# Nanobody variants against a GatB/YqeY domain-containing protein

The target is a GatB/YqeY domain-containing protein from the Terrabacteria group.

Target sequence: MEKAEQEIKILNEFLPQQLSAEELRVLVQEAVQESGASSMAEIGKVMGALMPKIRGRADGKQANQIVRELLGAE

Starting nanobody, numbered sequentially: QVQLVESGGGPVEAGGSLRLSCAASGRTDLIVDMAWFRQAPGKEREFLSVLKWVINKTSIADSVKGRFTMSRDPAKITVYLQMNGLKPEDTAVYYCAATEKVSARFRRSASDYEDWGQGTQVTVSS

Predicted structure:
């Protein structure tokens, strides 16, 4: 347990600067706007526009959840 | 962070039309939803319409559906409220509001909004 936590801390020191929750949300909104998506049927093109913007700087599952919230306003 | 300025209010005769504008400035990249409310003297603020900014989808309160429509101009970071068939009962101060919080639902409560304009007076005479 303590060893695993130490290994996680070391790995984080070598990653590029991580995005804050606010920074991630702004990038997600930009990707939705750039893709022209307005519904969940179009989530794939949003994720395609988004992933290059966040690669290595944010969790893709977290980003996907924000996208779903923005597109899920049915 | 976000400043909102309403315009386009004023006196109008019953049956007339007005178009209200609300221009946003400051941290407009944070805007998720924008909405119109109104407040008549002695009454609570009444929800009228909301626009989800990035997907450009709107919802209109039943009380004004068919008479009021909401739209946006993304180049000017501005939303509009087109009001047709105006009645004396529409006399109120009209407010623009914005929220930075993401939600799958359309937000209809005044407490859901963090940023507010100063309001523009609409007075409908009979």
């Amino acid at each position: 347990m303590e060893k695993a936590e130490q290994e996680i801390k070391i790995l984080n020191e070598f990653l590029p600067q991580q995005l804050s929750a606010e920074e991630l949300r702004v990038l997600v909104q930009e990707a939705v706007q750039e893709s022209g998506a307005s519904s969940m049927a179009e989530i794939g093109k949003v994720m395609g526009a988004l992933m290059p913007k966040i690669r290595g700087r944010a969790d893709g599952k977290q980003a996907n959840q924000i996208v779903r919230e923005l597109l899920g306003a049915e | 962070q976000v400043q909102l300025v309403e315009s386009g209010g004023g006196p109008v005769e019953a049956g007339g039309s007005l178009r209200l504008s609300c221009a946003a400035s400051g941290r407009t990249d944070l805007i998720v939803d924008m909405a119109w409310f109104r407040q008549a003297p002695g009454k609570e603020r009444e929800f009228l319409s909301v626009l989800k900014w990035v997907i450009n989808k709107t919802s209109i309160a039943d009380s004004v559906k068919g008479r009021f429509t909401m739209s946006r101009d993304p180049a000017k970071i501005t939303v509009y409220l087109q009001m047709n068939g105006l009645k004396p009962e529409d006399t109120a101060v009209y407010y623009c509001a914005a929220t930075e919080k993401v939600s799958a639902r359309f937000r209809r409560s005044a407490s859901d909004y963090e940023d507010w304009g100063q309001g523009t007076q609409v007075t409908v005479s009979s």

All structures and effects on binding are computed, not measured, and reflect how a structure prediction model judges the interface.

## The CDR loops along the target's helices

What do V32I and K57I do to the starting design, our first reference? Binder Val32 grazes target Arg25, Gln29 and Leu70, while binder Lys57 rests against target Ser38 and hydrogen-bonds to its backbone.

Result: The variant ranks far lower, with no reliable pose. Isoleucine cannot donate lysine's side-chain hydrogen bond, which may explain the drop.

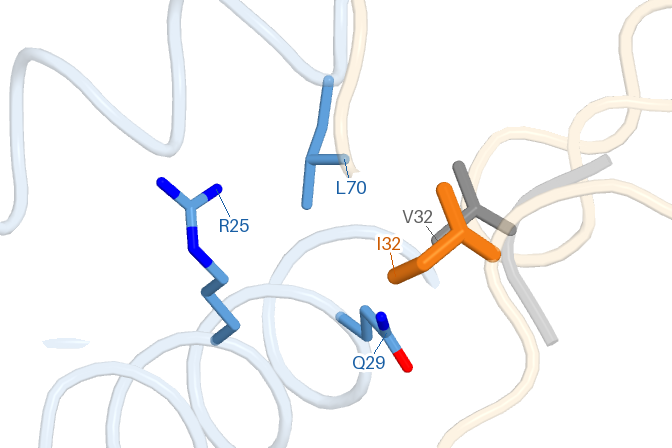
V32I near target Arg25, Gln29 and Leu70, with the old side chain gray, the new one orange and target residues blue. These views use one predicted model apiece and draw its polar contacts as dashes; the discussion ignores those that don't recur across predictions.

How do R27N and S103K fare? Binder Arg27 forms a salt bridge with target Glu22, and binder Ser103 brushes target Glu69.

Result: They rank far lower, and the placement is uncertain. Neutral asparagine gives up the charge pairing, though the long new lysine could also be responsible.

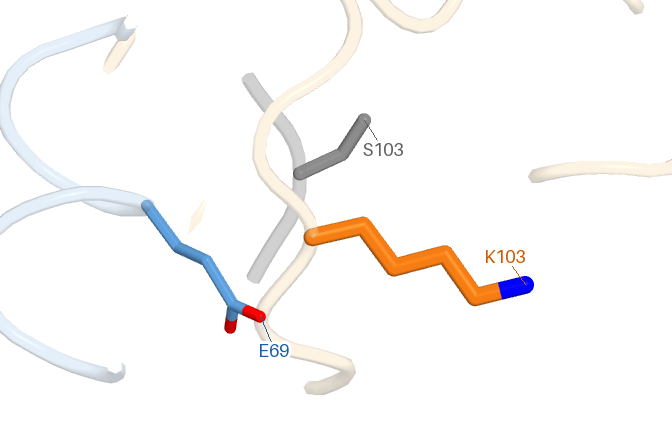
S103K beside target Glu69.

What about D29Q, K52P and S103G? Binder Asp29 lightly touches target Val26 and Gln29, Lys52 lies against target Ala73, and Ser103 skims target Glu69.

Result: This variant ranks lower and lacks a dependable pose. Proline restricts the backbone and glycine loosens it, so either could reshape a loop.

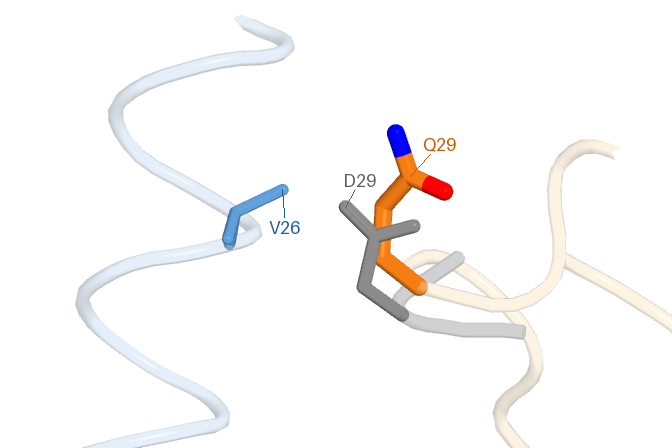
D29Q beside target Val26.

## The target's tail and central helix

What follows from A104T and F106L in CDR3? Binder Ala104 sits against target Gly72, and Phe106 only just reaches target Ala73.

Result: The pair ranks far lower, with no convincing pose. Threonine branches close to the backbone and may fit poorly against the target's tail.

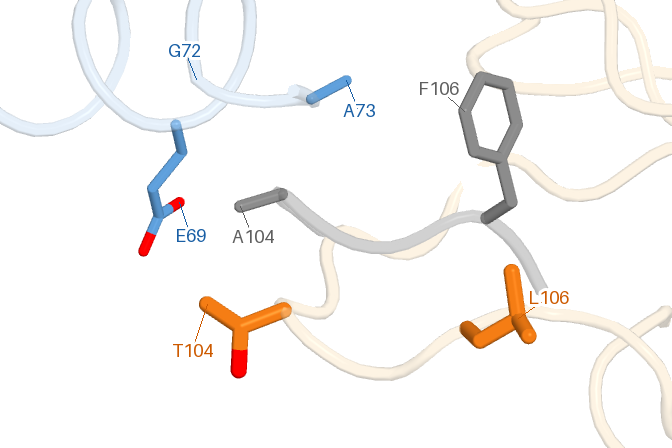
A104T and F106L, overlaid on the earlier pose, near target Glu69, Gly72 and Ala73.

How does the interface respond to I31L, K57Q and E100T? Binder Ile31, Lys57 and Glu100 form backbone-mediated hydrogen bonds with target Gln29, Ser38 and Arg25, respectively.

Result: It ranks far lower, and the model cannot place the binder confidently. Three bonding positions change together, so the cause is unresolved, although Lys57 is again among them.

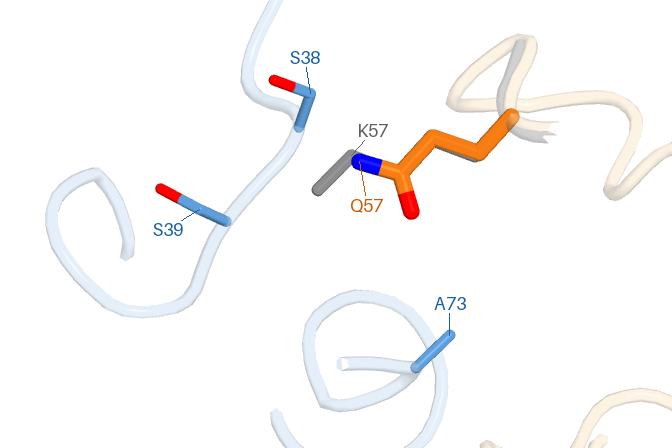
K57Q, overlaid on the earlier pose, near target Ser38, Ser39 and Ala73.

Where do L30D and F106M land? Binder Leu30 leans on target Glu22 and makes a backbone hydrogen bond to target Arg25, while Phe106 grazes target Ala73.

Result: Far lower than the reference, without a trustworthy pose. Aspartate removes leucine's nonpolar surface and puts a negative charge near Glu22, both plausible costs.

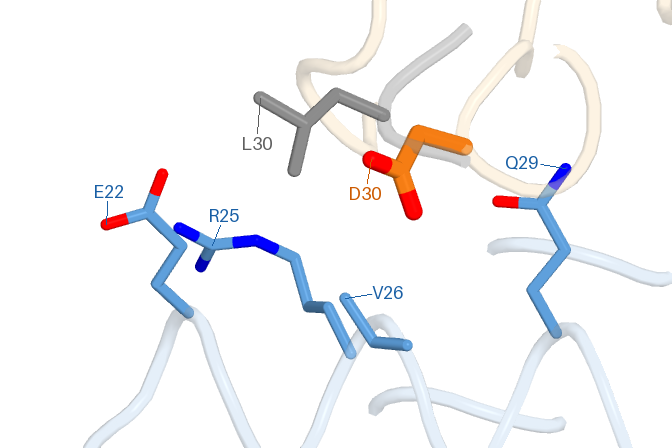
L30D among target Glu22, Arg25, Val26 and Gln29.

What happens with W53V and E100R? Binder Trp53 in CDR2 has no lasting target contact, and Glu100 in CDR3 makes a backbone hydrogen bond to target Arg25.

Result: The variant ranks higher and becomes the reference. Binder Arg100 keeps that bond, Val53 also lacks a lasting contact, and Ile31 loses its bond to target Gln29. These contacts do not explain the gain. Added positive charge might suit this acidic target, or valine might alter CDR2's shape.

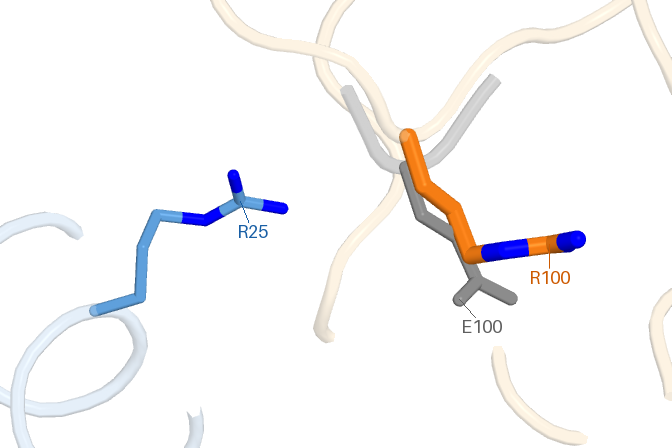
E100R beside target Arg25.

## CDR2 and the surrounding contacts

What comes of the aromatic mutations L30F and I55Y? Binder Leu30 contacts target Glu22 and Arg25, and Ile55 nestles against target Ser38 and Leu71.

Result: They rank far lower, leaving the pose in doubt. Either ring may be too bulky for a spot that holds an aliphatic side chain.

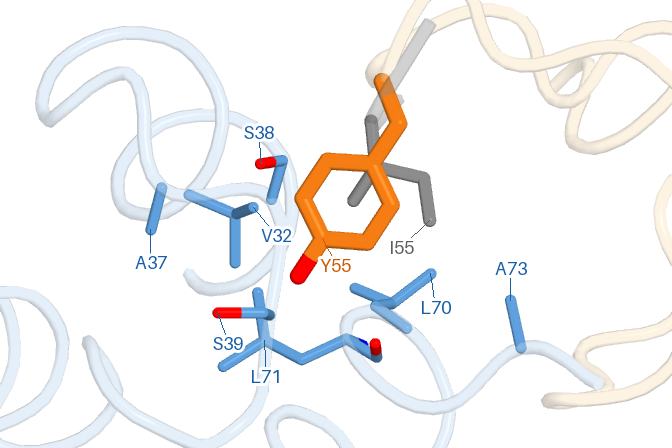
I55Y, overlaid on the earlier pose, near target Val32, Ala37, Ser38, Ser39, Leu70, Leu71 and Ala73.

How do V53W, F106L and A110E compare? Binder Val53 and Ala110 have no persistent target contacts, and Phe106 now brushes target Glu74.

Result: The combination ranks far lower, and no clear pose emerges. The old contacts say little about why, though restoring tryptophan might undo an indirect benefit of valine.

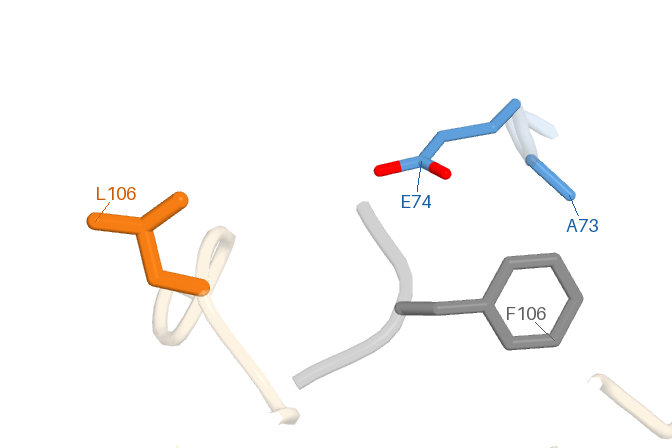
F106L, overlaid on the earlier pose, near target Ala73 and Glu74.

What if V54P accompanies F106L? Binder Val54 rests on target Gln29, Val32 and Leu70, while Phe106 skims target Glu74.

Result: The variant ranks about level, and the reference stays. Binder Pro54 keeps Gln29 and Val32 but loses Leu70, Leu106 has no lasting contact, and Ile31 regains its bond to target Gln29. Proline's compact ring seems to fit, and F106L looks unlikely to explain the earlier drops alone.

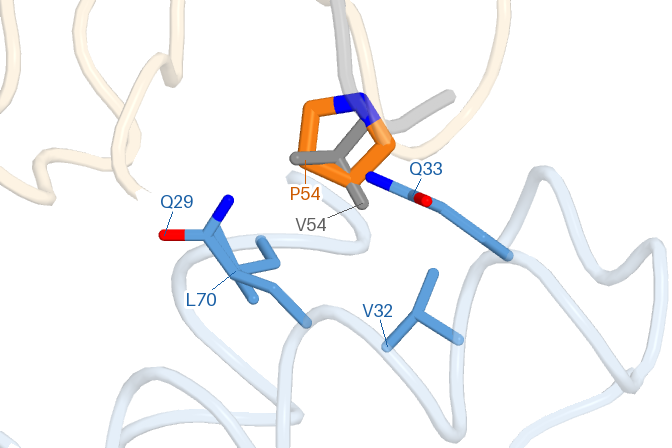
V54P near target Gln29, Val32, Gln33 and Leu70.

## CDR3 and the acidic C-terminus

What do K57R, A104R and F106L bring? Binder Lys57 holds target Ser38, Ala104 lies on target Gly72 and bonds backbone to backbone with target Ala73, and Phe106 grazes target Glu74.

Result: This set ranks lower. Binder Arg104 lies against target Glu69, its backbone bond shifting to Glu74, which Leu106 still grazes. Arg57 keeps the hydrogen bond to target Ser38 but not the packing, and Ile55 loses target Leu71. A looser fit around CDR2 may be the cost.

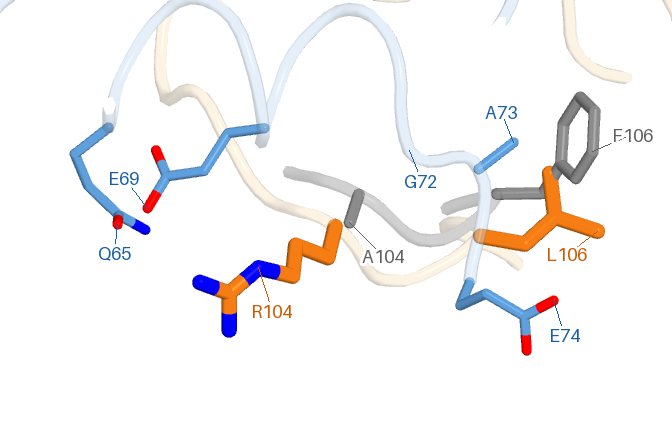
A104R and F106L near target Gln65, Glu69, Gly72, Ala73 and Glu74.

What is the effect of I31S, F106D and R108D? Binder Ile31 lightly touches target Gln29, Phe106 brushes target Glu74, and Arg108 forms a salt bridge with that glutamate.

Result: The variant ranks far lower, with no reliable placement. Two new carboxylates near Glu74 probably replace attraction with repulsion.

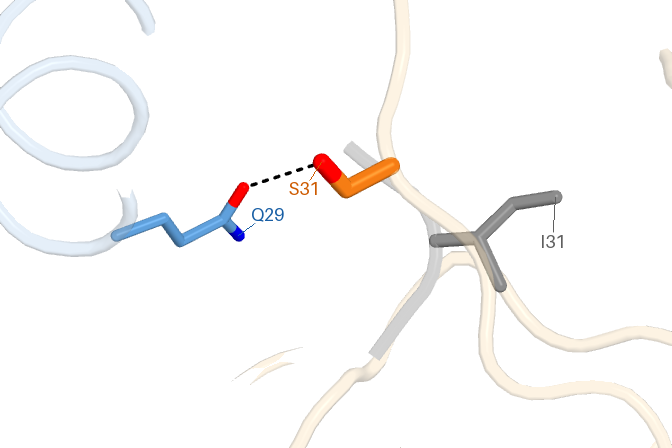
I31S beside target Gln29.

And R100Q with R108P? Binder Arg100 has a backbone hydrogen bond to target Arg25, and Arg108 pairs with target Glu74.

Result: Together they rank far lower, and the pose is uncertain. Losing two positive charges, including the salt-bridge partner, could explain this, as could proline distorting CDR3.

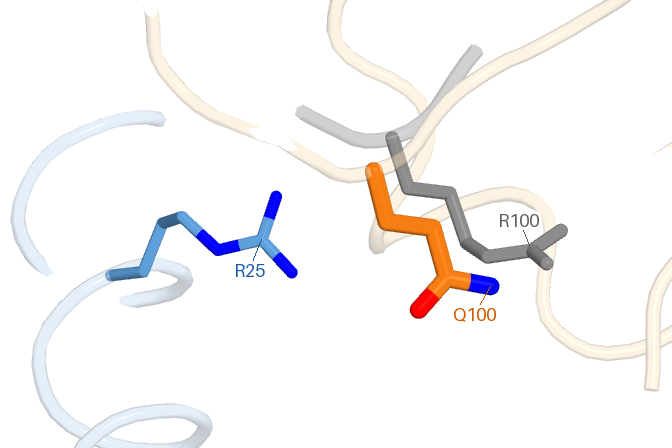
R100Q beside target Arg25.

How do S103G, A104G and F106L perform? Binder Ser103 skims target Glu69, Ala104 contacts target Gly72 and Ala73, and Phe106 just reaches target Glu74.

Result: The trio ranks far lower and yields no dependable pose. Adjacent glycines may make CDR3 too flexible while removing alanine's packing surface.

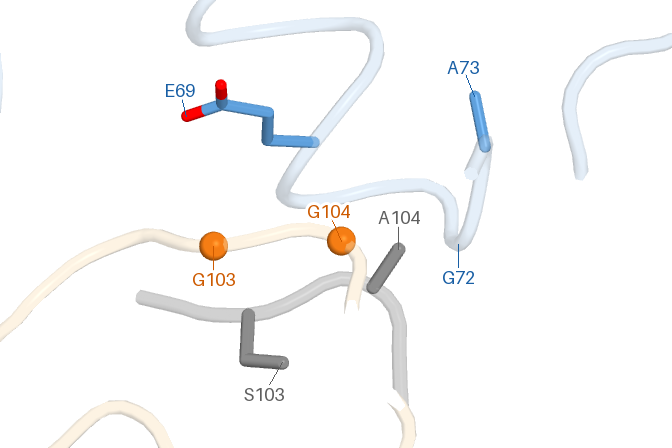
A104G and S103G near target Glu69, Gly72 and Ala73.

## The helix faces around target Gln29 and Glu69

What happens with D29P, V54P and A104R? Binder Asp29 now makes a backbone hydrogen bond to target Gln29, Val54 covers target Gln29, Val32 and Leu70, and Ala104 contacts target Gly72 and Ala73.

Result: The variant ranks higher and becomes the reference. Binder Pro29 keeps its bond and adds packing against target Val26, Pro54 retains target Gln29 and Val32, and Ile31 bonds to target Gln29 again. Arg104 spans target Glu69 and Gly72, with a backbone bond to Glu74. Broader packing and stiffer loops may both contribute. Arg104's presence here also makes K57R the likelier liability in their earlier combination.

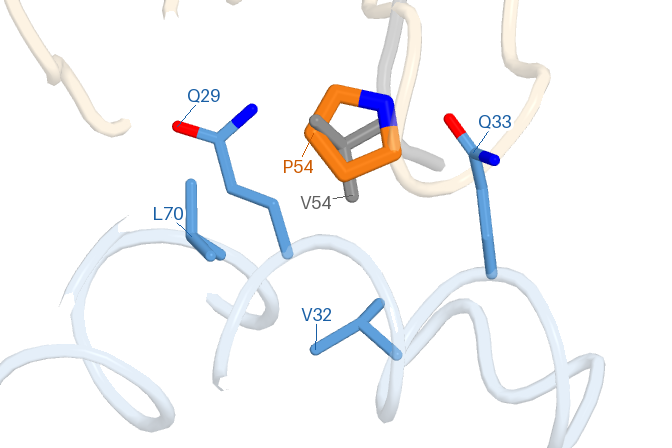
V54P beside target Gln29, Val32, Gln33 and Leu70.

What do V102I and S111E change? Binder Val102 sits among target Arg25, Glu69 and Leu70, while Ser111 has no lasting target contact.

Result: Ranking higher, this variant becomes the reference. Binder Ile102 keeps the same partners, and Glu111 makes no steady contact. Arg104 gains a salt bridge with target Glu69, while Arg105 loses its packing on target Glu74. Isoleucine's extra carbon may fill the site better, but neither mutation is tested alone.

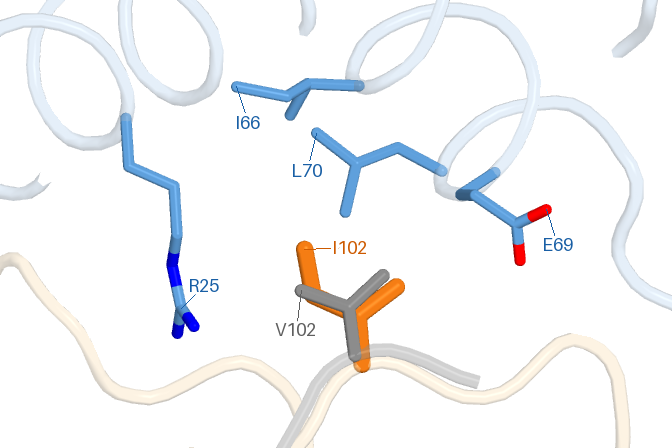
V102I among target Arg25, Ile66, Glu69 and Leu70.

## What the target wants

The best design carries D29P, W53V, V54P, E100R, V102I, A104R and S111E. It ranks far higher than the start, and its predicted interface is moderately confident.

Final sequence: QVQLVESGGGPVEAGGSLRLSCAASGRTPLIVDMAWFRQAPGKEREFLSVLKVPINKTSIADSVKGRFTMSRDPAKITVYLQMNGLKPEDTAVYYCAATRKISRRFRRSAEDYEDWGQGTQVTVSS

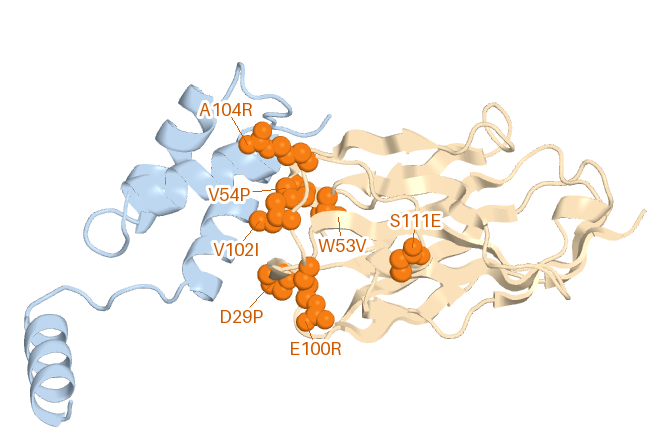
The final complex, with the target pale blue, the binder pale orange and side chains that differ from the start as orange spheres.

The predictions favor compact nonpolar side chains against the target's helices: binder Pro29 on Val26, Leu30 on Glu22, Arg25 and Val26, Pro54 on Gln29 and Val32, and Ile102 on Arg25, Glu69 and Leu70. Backbone hydrogen bonds link binder positions 29 and 31 to target Gln29, and 30 and 100 to target Arg25.

They also favor positive charge facing the target's glutamates, with binder Arg27 at Glu22 and Arg104 at Glu69. Binder Ile55 and Lys57 hold target Ser38, and every variant replacing Lys57 ranks lower. Binder Lys52 and Phe106 rest on the target's tail.

Because mutations always come in groups, the warnings are inferences. The predictions argue against aromatic rings at binder positions 30 and 55, aspartate at 30, 106 or 108, and glycines at 103 and 104.